The target is subunit F of a V-type ATP synthase from a bacterium of the candidate phyla. Its binding site combines a helical stretch rich in charged and polar side chains with hydrophobic residues on the neighbouring strands.

Target sequence: MRIGILGDNKSVLAFGALGVETFGVSGQNELLEAIQKIKAMDFVILLITEDIAQNYEQTIRDLFQETLPACLVIPGVNKDSSKAKEGLKKILERALGSENFIN

The binder is a nanobody, which starts as: EVQLVESGGGLVKPGGSLRLSCAASGFRISFWYMAWFRQAPGKEREFVSKISTYGSTYYADSVKGRFTISRDNAKNSLYLQMNSLRAEDTAVYYCARIRKYGGDETLIWGQGTLVTVSS

Folding the sequences together gives this model.
Amino acid sequence: MRIGILGDNKSVLAFGALGVETFGVSGQNELLEAIQKIKAMDFVILLITEDIAQNYEQTIRDLFQETLPACLVIPGVNKDSSKAKEGLKKILERALGSENFIN
Amino acid sequence: EVQLVESGGGLVKPGGSLRLSCAASGFRISFWYMAWFRQAPGKEREFVSKISTYGSTYYADSVKGRFTISRDNAKNSLYLQMNSLRAEDTAVYYCARIRKYGGDETLIWGQGTLVTVSS
């Protein structure tokens, strides 16, 4: 199962330790580049951190169109990257059997 | 055009149940926190419930254990199951799109649906 994370740089750095492929963005140009890379890959699931998803929803939908993989919007890292990684594992465990994915 | 349209309100006896629906258009509810608020006559609008982008749910103390928020991302719709209704639950219920850490420009409201709990 190939899983990618699109998010702010702090979050993707922390979550990269879980062995998922990371796409860190801080602005629109980096988002465009990241989406082009993701579209060329065969991810089963794309995780998107909340700030990126909400700040750029329309851009993400416009650029992916019908090629958007199954997506889940997740919290980013605030202070403690270890707690954030544990939180993400729990979210993924629950989400595999849920309706929280988009598409 | 971004829209939220509530439905399912009505008259119900105390102890009864009602399910509210909110159809969203112009955006994907899966990208946003979604919420229910309510406003009783002569009172300020108050928080009822919200649901995160990943399914975590939150409730006002007055409704915990009686109300259940849910959503269907495929239908782009938000729901509120209301059980054990009381007269104090009488209000216009509003669906809302909110940010986790909100800015006013991202806040969108529906038109509301009236719930009346009366014997």

Residues are numbered sequentially along each chain, not by an antibody scheme. All structures and effects described here come from calculation, with no experiment behind them. Each candidate is made from the best design so far, called the parent, and compared with it. Mutations are always in the binder, whose three binding loops are CDR1, CDR2 and CDR3.

Q: What does Ser30Arg in CDR1 do to the starting design?

A: It is predicted to impair binding. The small serine rests against target Ile102, whereas with arginine the nanobody cannot be placed reliably. A long, charged side chain may fit poorly beside that hydrophobic residue. The starting design remains the parent.

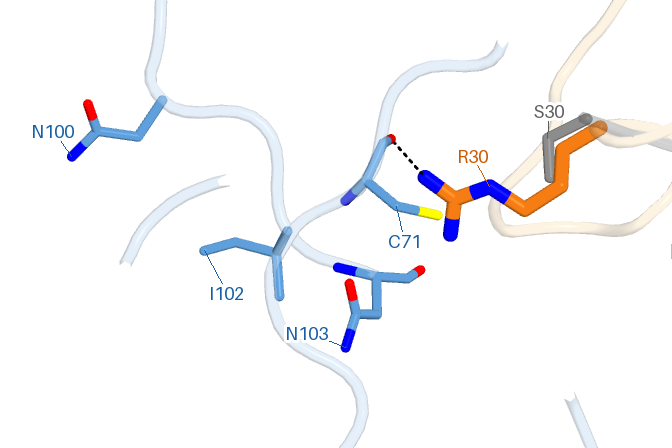
Ser30Arg is shown with the old side chain in gray, the new one in orange, and target Cys71, Asn100, Ile102 and Asn103 in blue. Dashes in these pictures mark polar contacts in a single prediction; the text follows the consensus of the predictions, so the two can differ.

Q: How does a candidate with Trp32His in CDR1 and Thr53Ile in CDR2 fare?

A: It is strongly disfavored by the calculation. In the parent, Trp32 lies against target Gln54 and hydrogen bonds to target Glu57, while Thr53 touches target Val73 and hydrogen bonds to its backbone. Histidine offers less surface and isoleucine has no hydroxyl, so either could be responsible. No dependable complex emerges, and neither mutation is kept.

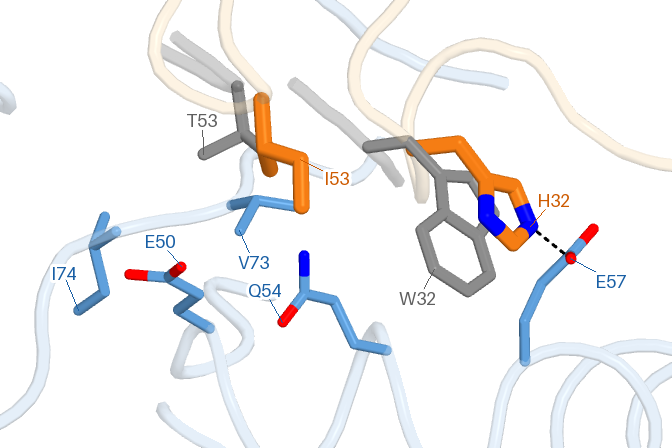
Trp32His and Thr53Ile are shown with target Glu50, Gln54, Glu57 and Val73.

Q: What happens when Phe31Trp in CDR1 is paired with Tyr54Ile in CDR2?

A: This candidate is predicted to bind more tightly, and it becomes the parent. Like the phenylalanine, Trp31 nestles among target Ala53, Glu57, Ile60 and Val73 and makes a backbone hydrogen bond to target Gln54. It gives up target Ile102 but reaches target Ile48 and Cys71, suggesting that the larger ring fills this mostly hydrophobic pocket better. The binder's Ile54 keeps the tyrosine's contacts with target Pro75 and Ile91.

Elsewhere, binder Arg99 gains a hydrogen bond to the backbone of target Gln54, while target Glu50 loses its hydrogen bond with binder Tyr33 and its salt bridge with binder Lys100. Better packing may outweigh those losses, though the gain belongs to the two mutations together.

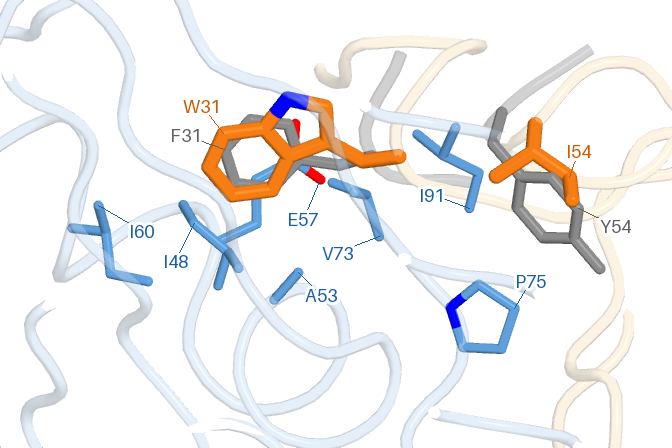
Phe31Trp and Tyr54Ile are shown with target Ile48, Ala53, Glu57, Ile60, Val73, Pro75 and Ile91.

Q: What follows from Phe27Gly in CDR1 together with Ile54Thr in CDR2?

A: Predicted binding is greatly reduced, and the parent stays. Phe27 only grazes target Glu57 and Arg61, but replacing it with glycine may loosen the loop. Threonine offers less hydrophobic surface than isoleucine to target Pro75 and Ile91. The modelled complex is too uncertain to distinguish these explanations.

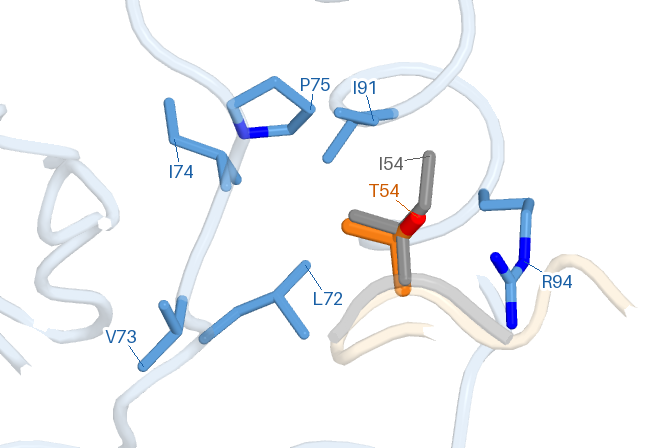
Ile54Thr is shown with target Leu72, Ile74, Pro75 and Ile91.

Q: How do two CDR1 mutations, Phe27Tyr and Trp32Arg, affect the parent?

A: The pair is predicted to be very damaging and is dropped. Tyrosine adds just a hydroxyl at the edge of the site, while arginine replaces the ring that meets target Gln54 and Glu57. A positive charge might seem suited to that glutamate, yet no convincing bound arrangement results. Losing the ring is a plausible cause, although the tyrosine may contribute.

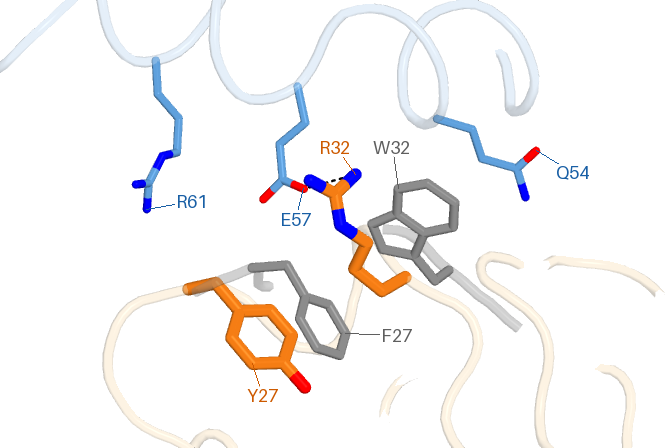
Phe27Tyr and Trp32Arg appear beside target Gln54, Glu57 and Arg61.

Q: What does Trp32Met in CDR1 do on its own?

A: The candidate is predicted to bind far more weakly, so Trp32 stays. Methionine is hydrophobic, but it has neither a flat face to lay against target Gln54 nor a ring NH to offer target Glu57. The nanobody's position becomes uncertain, which suggests that hydrophobicity alone is not enough here.

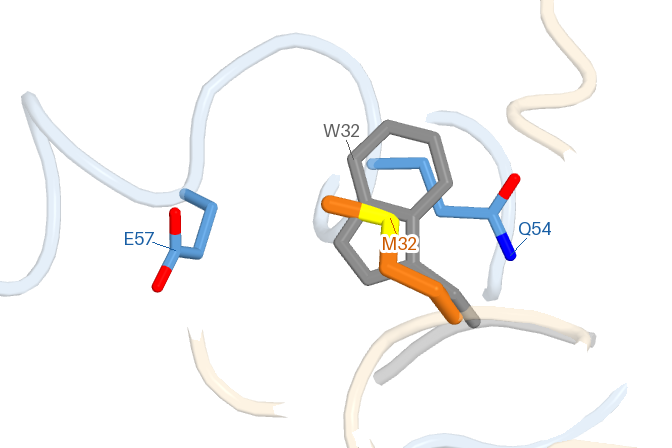
Trp32Met is shown with target Gln54 and Glu57.

Q: What is the effect of combining Phe27Arg and Tyr33Phe, both in CDR1?

A: The calculation strongly disfavors the combination, and it is discarded. In the parent, Phe27 only brushes target Glu57 and Arg61, and Tyr33 is just as lightly engaged with target Glu50 and Gln54. These contacts do not explain so large a loss, and the candidate gives no trustworthy complex to inspect.

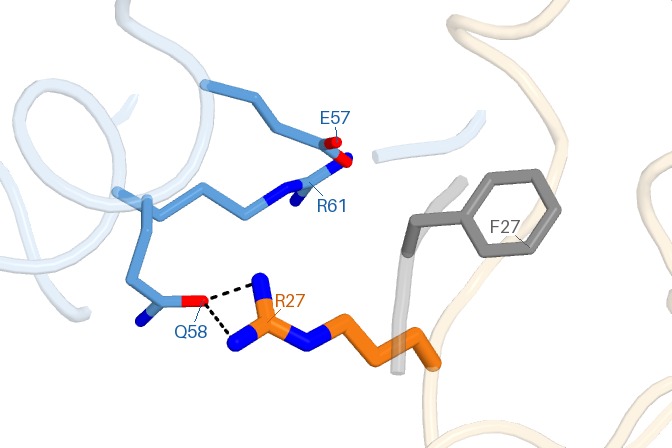
Phe27Arg is shown near target Glu57, Gln58 and Arg61.

Q: In CDR3, what does Arg99Asn do?

A: Predicted binding is reduced, and the arginine is retained. Arg99 lies along target Gln54 and hydrogen bonds both to that residue's backbone and to target Asn55. Asparagine, apparently too short for the job, hardly reaches target Gln54. Binder Arg28 also loses its packing against target Arg61.

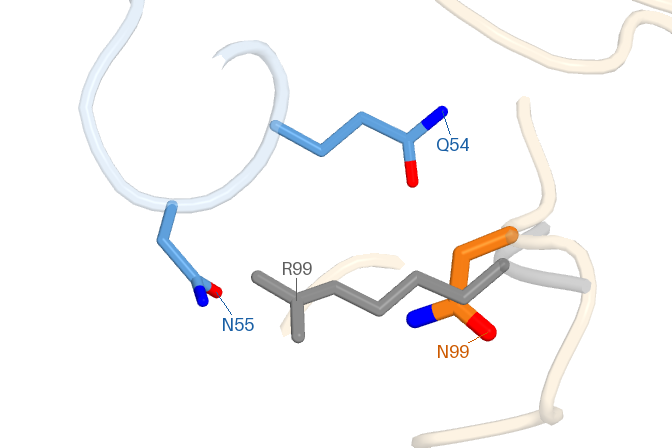
Arg99Asn is shown with target Gln54 and Asn55.

Q: And what about Arg99Glu at the same position?

A: It too is predicted to impair binding and is set aside. Glutamate makes no lasting contact with the target, so the hydrogen bonds to target Gln54 and Asn55 disappear. Taken with the asparagine result, this suggests that the position needs both reach and hydrogen bond donors.

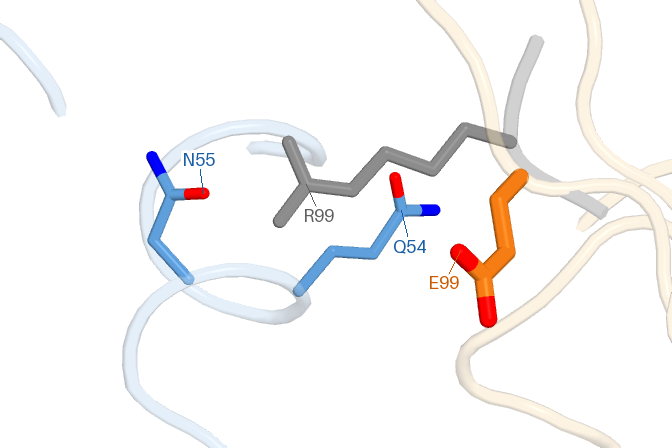
Arg99Glu appears with target Gln54 and Asn55.

Q: How does the parent respond to Phe27Lys alone, in CDR1?

A: The mutation is predicted to be highly damaging and is not kept. The phenylalanine's faint contact with target Glu57 and Arg61 cannot account for this, yet with lysine no clear binding mode is found. One inference is that Phe27 supports the shape of CDR1, positioning the neighbours that do engage the target.

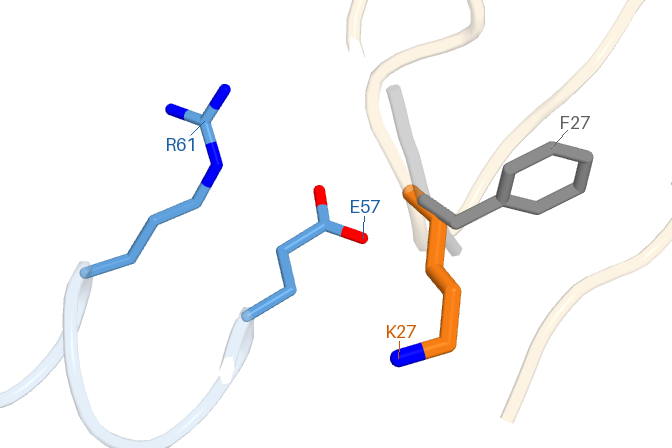
Phe27Lys is shown near target Glu57 and Arg61.

Q: What comes of Thr53Arg in CDR2 with Arg99Tyr in CDR3?

A: This candidate is predicted to bind much more weakly, leaving the parent in place. The parent's Thr53 hydrogen bonds to target Glu50 as well as to the backbone of target Val73, and arginine may be too bulky for that spot. Tyrosine may also fail to reproduce the bonds from binder Arg99 to target Gln54 and Asn55. Without a reliable structure, both ideas remain conjecture.

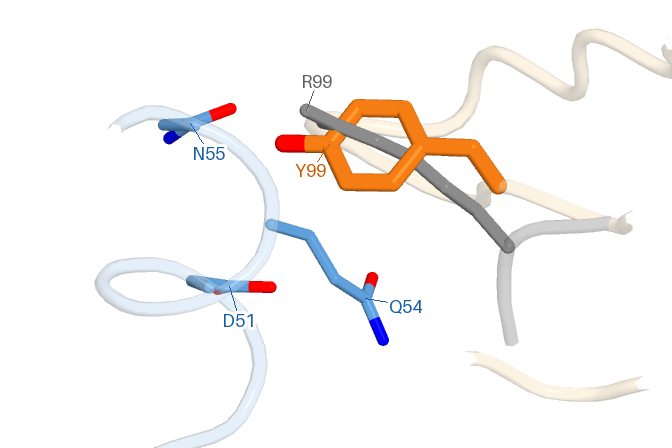
Arg99Tyr is shown with target Asp51, Gln54 and Asn55, with the candidate laid onto the parent's pose.

Q: What does the single CDR2 mutation Thr53His do?

A: It is predicted to impair binding severely, so threonine stays. Histidine can form hydrogen bonds, but its ring probably cannot fit where the small threonine links target Glu50 and Val73, and the model settles on no clear placement. Every replacement tried here is larger than threonine, though only histidine is tested alone.

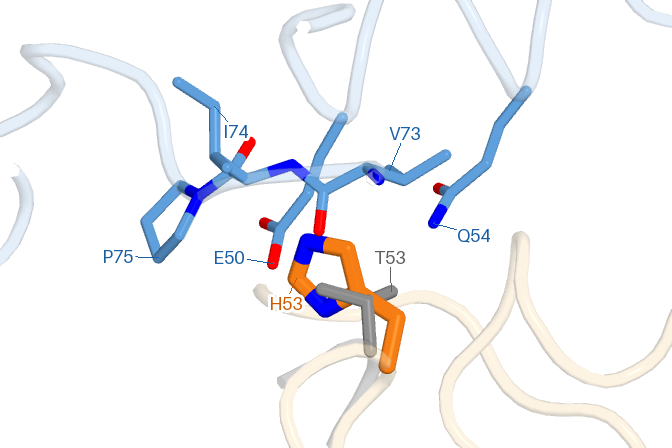
Thr53His is overlaid on the parent's pose, with target Glu50, Gln54, Val73, Ile74 and Pro75.

Q: How do Arg28Trp and Trp31Asn fare together in CDR1?

A: They are heavily disfavored by the calculation, and both are dropped. The parent's Arg28 leans on target Arg61 and makes a backbone hydrogen bond to target Glu57, while its Trp31 fills the hydrophobic pocket. A small, polar asparagine would probably leave that pocket largely empty. The complex is poorly defined, however, and the share due to Arg28Trp is unknown.

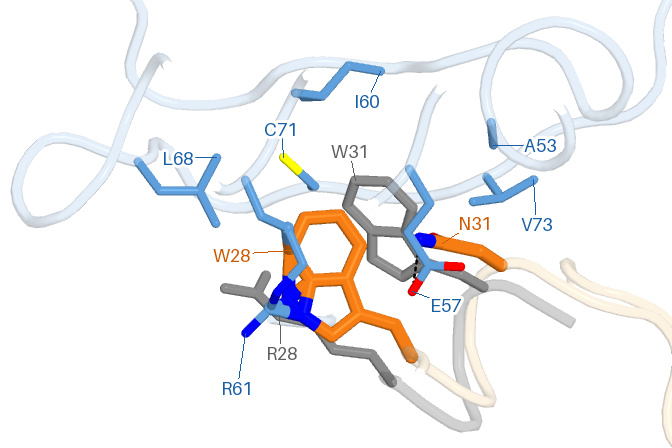
Arg28Trp and Trp31Asn are shown with target Ala53, Glu57, Ile60, Arg61 and Val73.

Q: What happens with Tyr33Arg in CDR1?

A: Predicted binding is improved, and this candidate becomes the parent. Where tyrosine only skims target Glu50 and Gln54, arginine forms a salt bridge with that glutamate. Binder Ile54 also gains contact with target Leu72, while binder Arg99 loses its packing against target Gln54 and its bond to that residue's backbone. The new charge pair is the likeliest source of the gain.

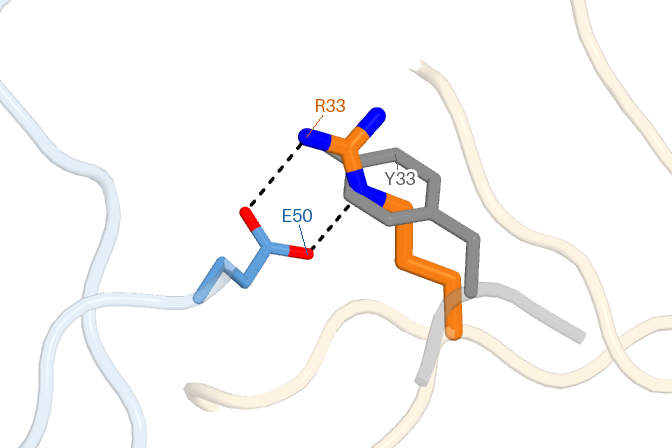
Tyr33Arg is shown with target Glu50.

Q: What is the effect of Arg28Thr in CDR1 with Leu107Tyr in CDR3?

A: The pair is predicted to be advantageous and is carried forward. Arg28 touches target Arg61, which puts two positive charges close together. Threonine removes that clash of charges, keeps the backbone hydrogen bond to target Glu57 and adds one from its side chain. Binder Arg99 also regains its packing against target Gln54. Neither leucine nor tyrosine at binder position 107 makes a persistent target contact, so the chemistry points to Thr28, although no candidate isolates it.

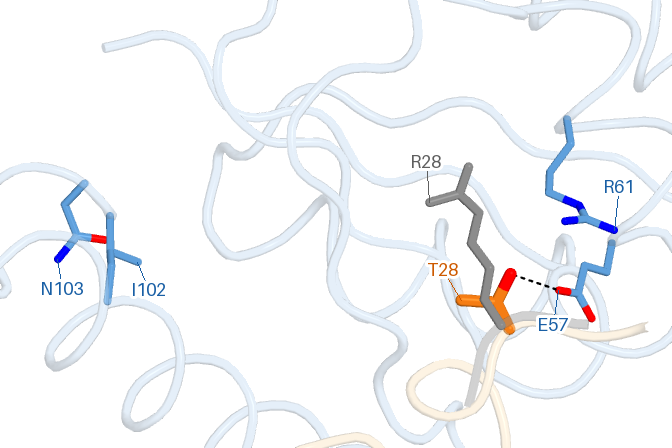
Arg28Thr is shown with target Glu57, Arg61, Ile102 and Asn103.

Q: How does this parent take Trp32Gln in CDR1?

A: Predicted binding falls sharply, and tryptophan is retained. Glutamine could in principle donate a hydrogen bond to target Glu57, but it lacks the broad ring that covers target Gln54, and no credible complex is obtained. Alongside the methionine result, this suggests that the position needs packing and hydrogen bonding from the same side chain.

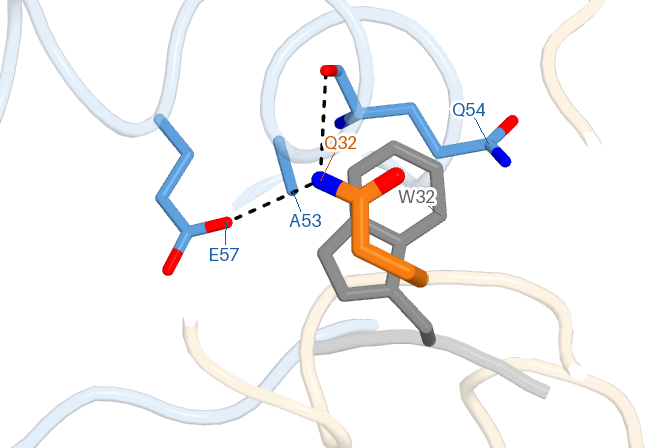
Trp32Gln appears with target Ala53, Gln54 and Glu57.

Q: What does Trp31Val do, one position earlier in the loop?

A: It is predicted to be very damaging, so the parent stands. Valine is hydrophobic but probably far too short to span the pocket that tryptophan occupies among target Ile48, Ala53, Ile60, Cys71 and Val73. With this change alone the nanobody loses its well-defined placement, supporting the view that Trp31 is an anchor.

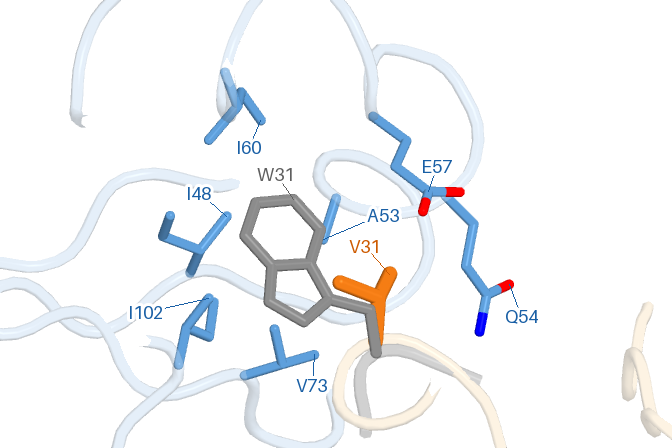
Trp31Val is shown with target Ile48, Ala53, Glu57, Ile60 and Val73.

Q: What results from Trp32Asn in CDR1 with Tyr101Arg in CDR3?

A: The candidate is predicted to bind far more weakly and is not adopted. Asn32 loses the tryptophan's hold on target Gln54 and scarcely reaches target Glu57. Arg101 trades the tyrosine's packing against target Asp51 for a hydrogen bond to target Asn55, while binder Arg99 loses its own bond to that residue. The backbone hydrogen bond from binder Trp31 to target Gln54 also goes, so the disruption extends beyond the mutated positions.

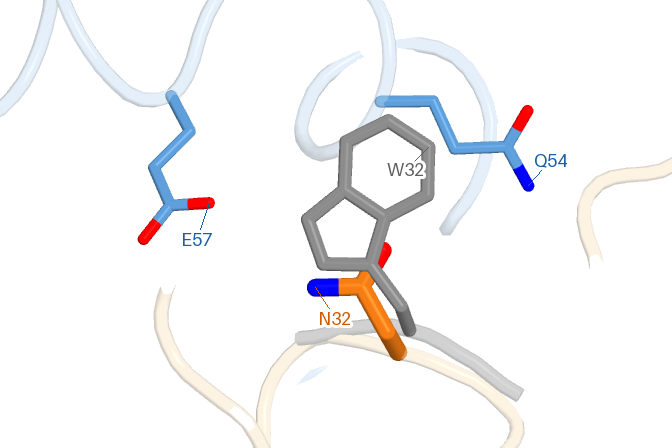
Trp32Asn is shown with target Gln54 and Glu57.

The best design overall carries Arg28Thr, Phe31Trp, Tyr33Arg, Tyr54Ile and Leu107Tyr. The calculation favors it greatly over the start and models its interface with confidence.

Final sequence: EVQLVESGGGLVKPGGSLRLSCAASGFTISWWRMAWFRQAPGKEREFVSKISTIGSTYYADSVKGRFTISRDNAKNSLYLQMNSLRAEDTAVYYCARIRKYGGDETYIWGQGTLVTVSS

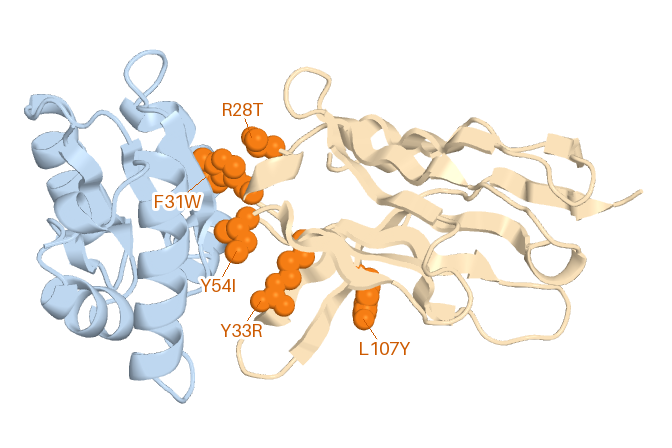
The whole final complex is shown with the target in pale blue, the binder in pale orange, and the side chains that differ from the start as orange spheres.

Against this target, the predictions favor an interface built around CDR1. Binder position 31 calls for a large aromatic side chain, with tryptophan filling the pocket lined by target Ile48, Ala53, Ile60, Cys71 and Val73. A second tryptophan at binder position 32 covers target Gln54 and hydrogen bonds to target Glu57. On either side, the favored design has a small, neutral Thr28 bonded to target Glu57 and a positive Arg33 paired with target Glu50.

In the binder's other loops, the predictions favor a compact threonine at 53 for the backbone of target Val73, and a long hydrogen bond donor, arginine, at 99 for target Gln54 and Asn55. The binder's hydrophobic Ile54 lies against target Leu72, Ile74 and Ile91, and its Tyr101 rests on target Asp51, though neither position is tested alone.

The changes to avoid, by these predictions, are giving up either tryptophan's ring, enlarging binder Thr53, shortening binder Arg99 or reversing its charge, and placing arginine at binder position 30. The binder's Phe27 is also best left alone: it hardly meets the target, yet every candidate that replaces it is strongly disfavored.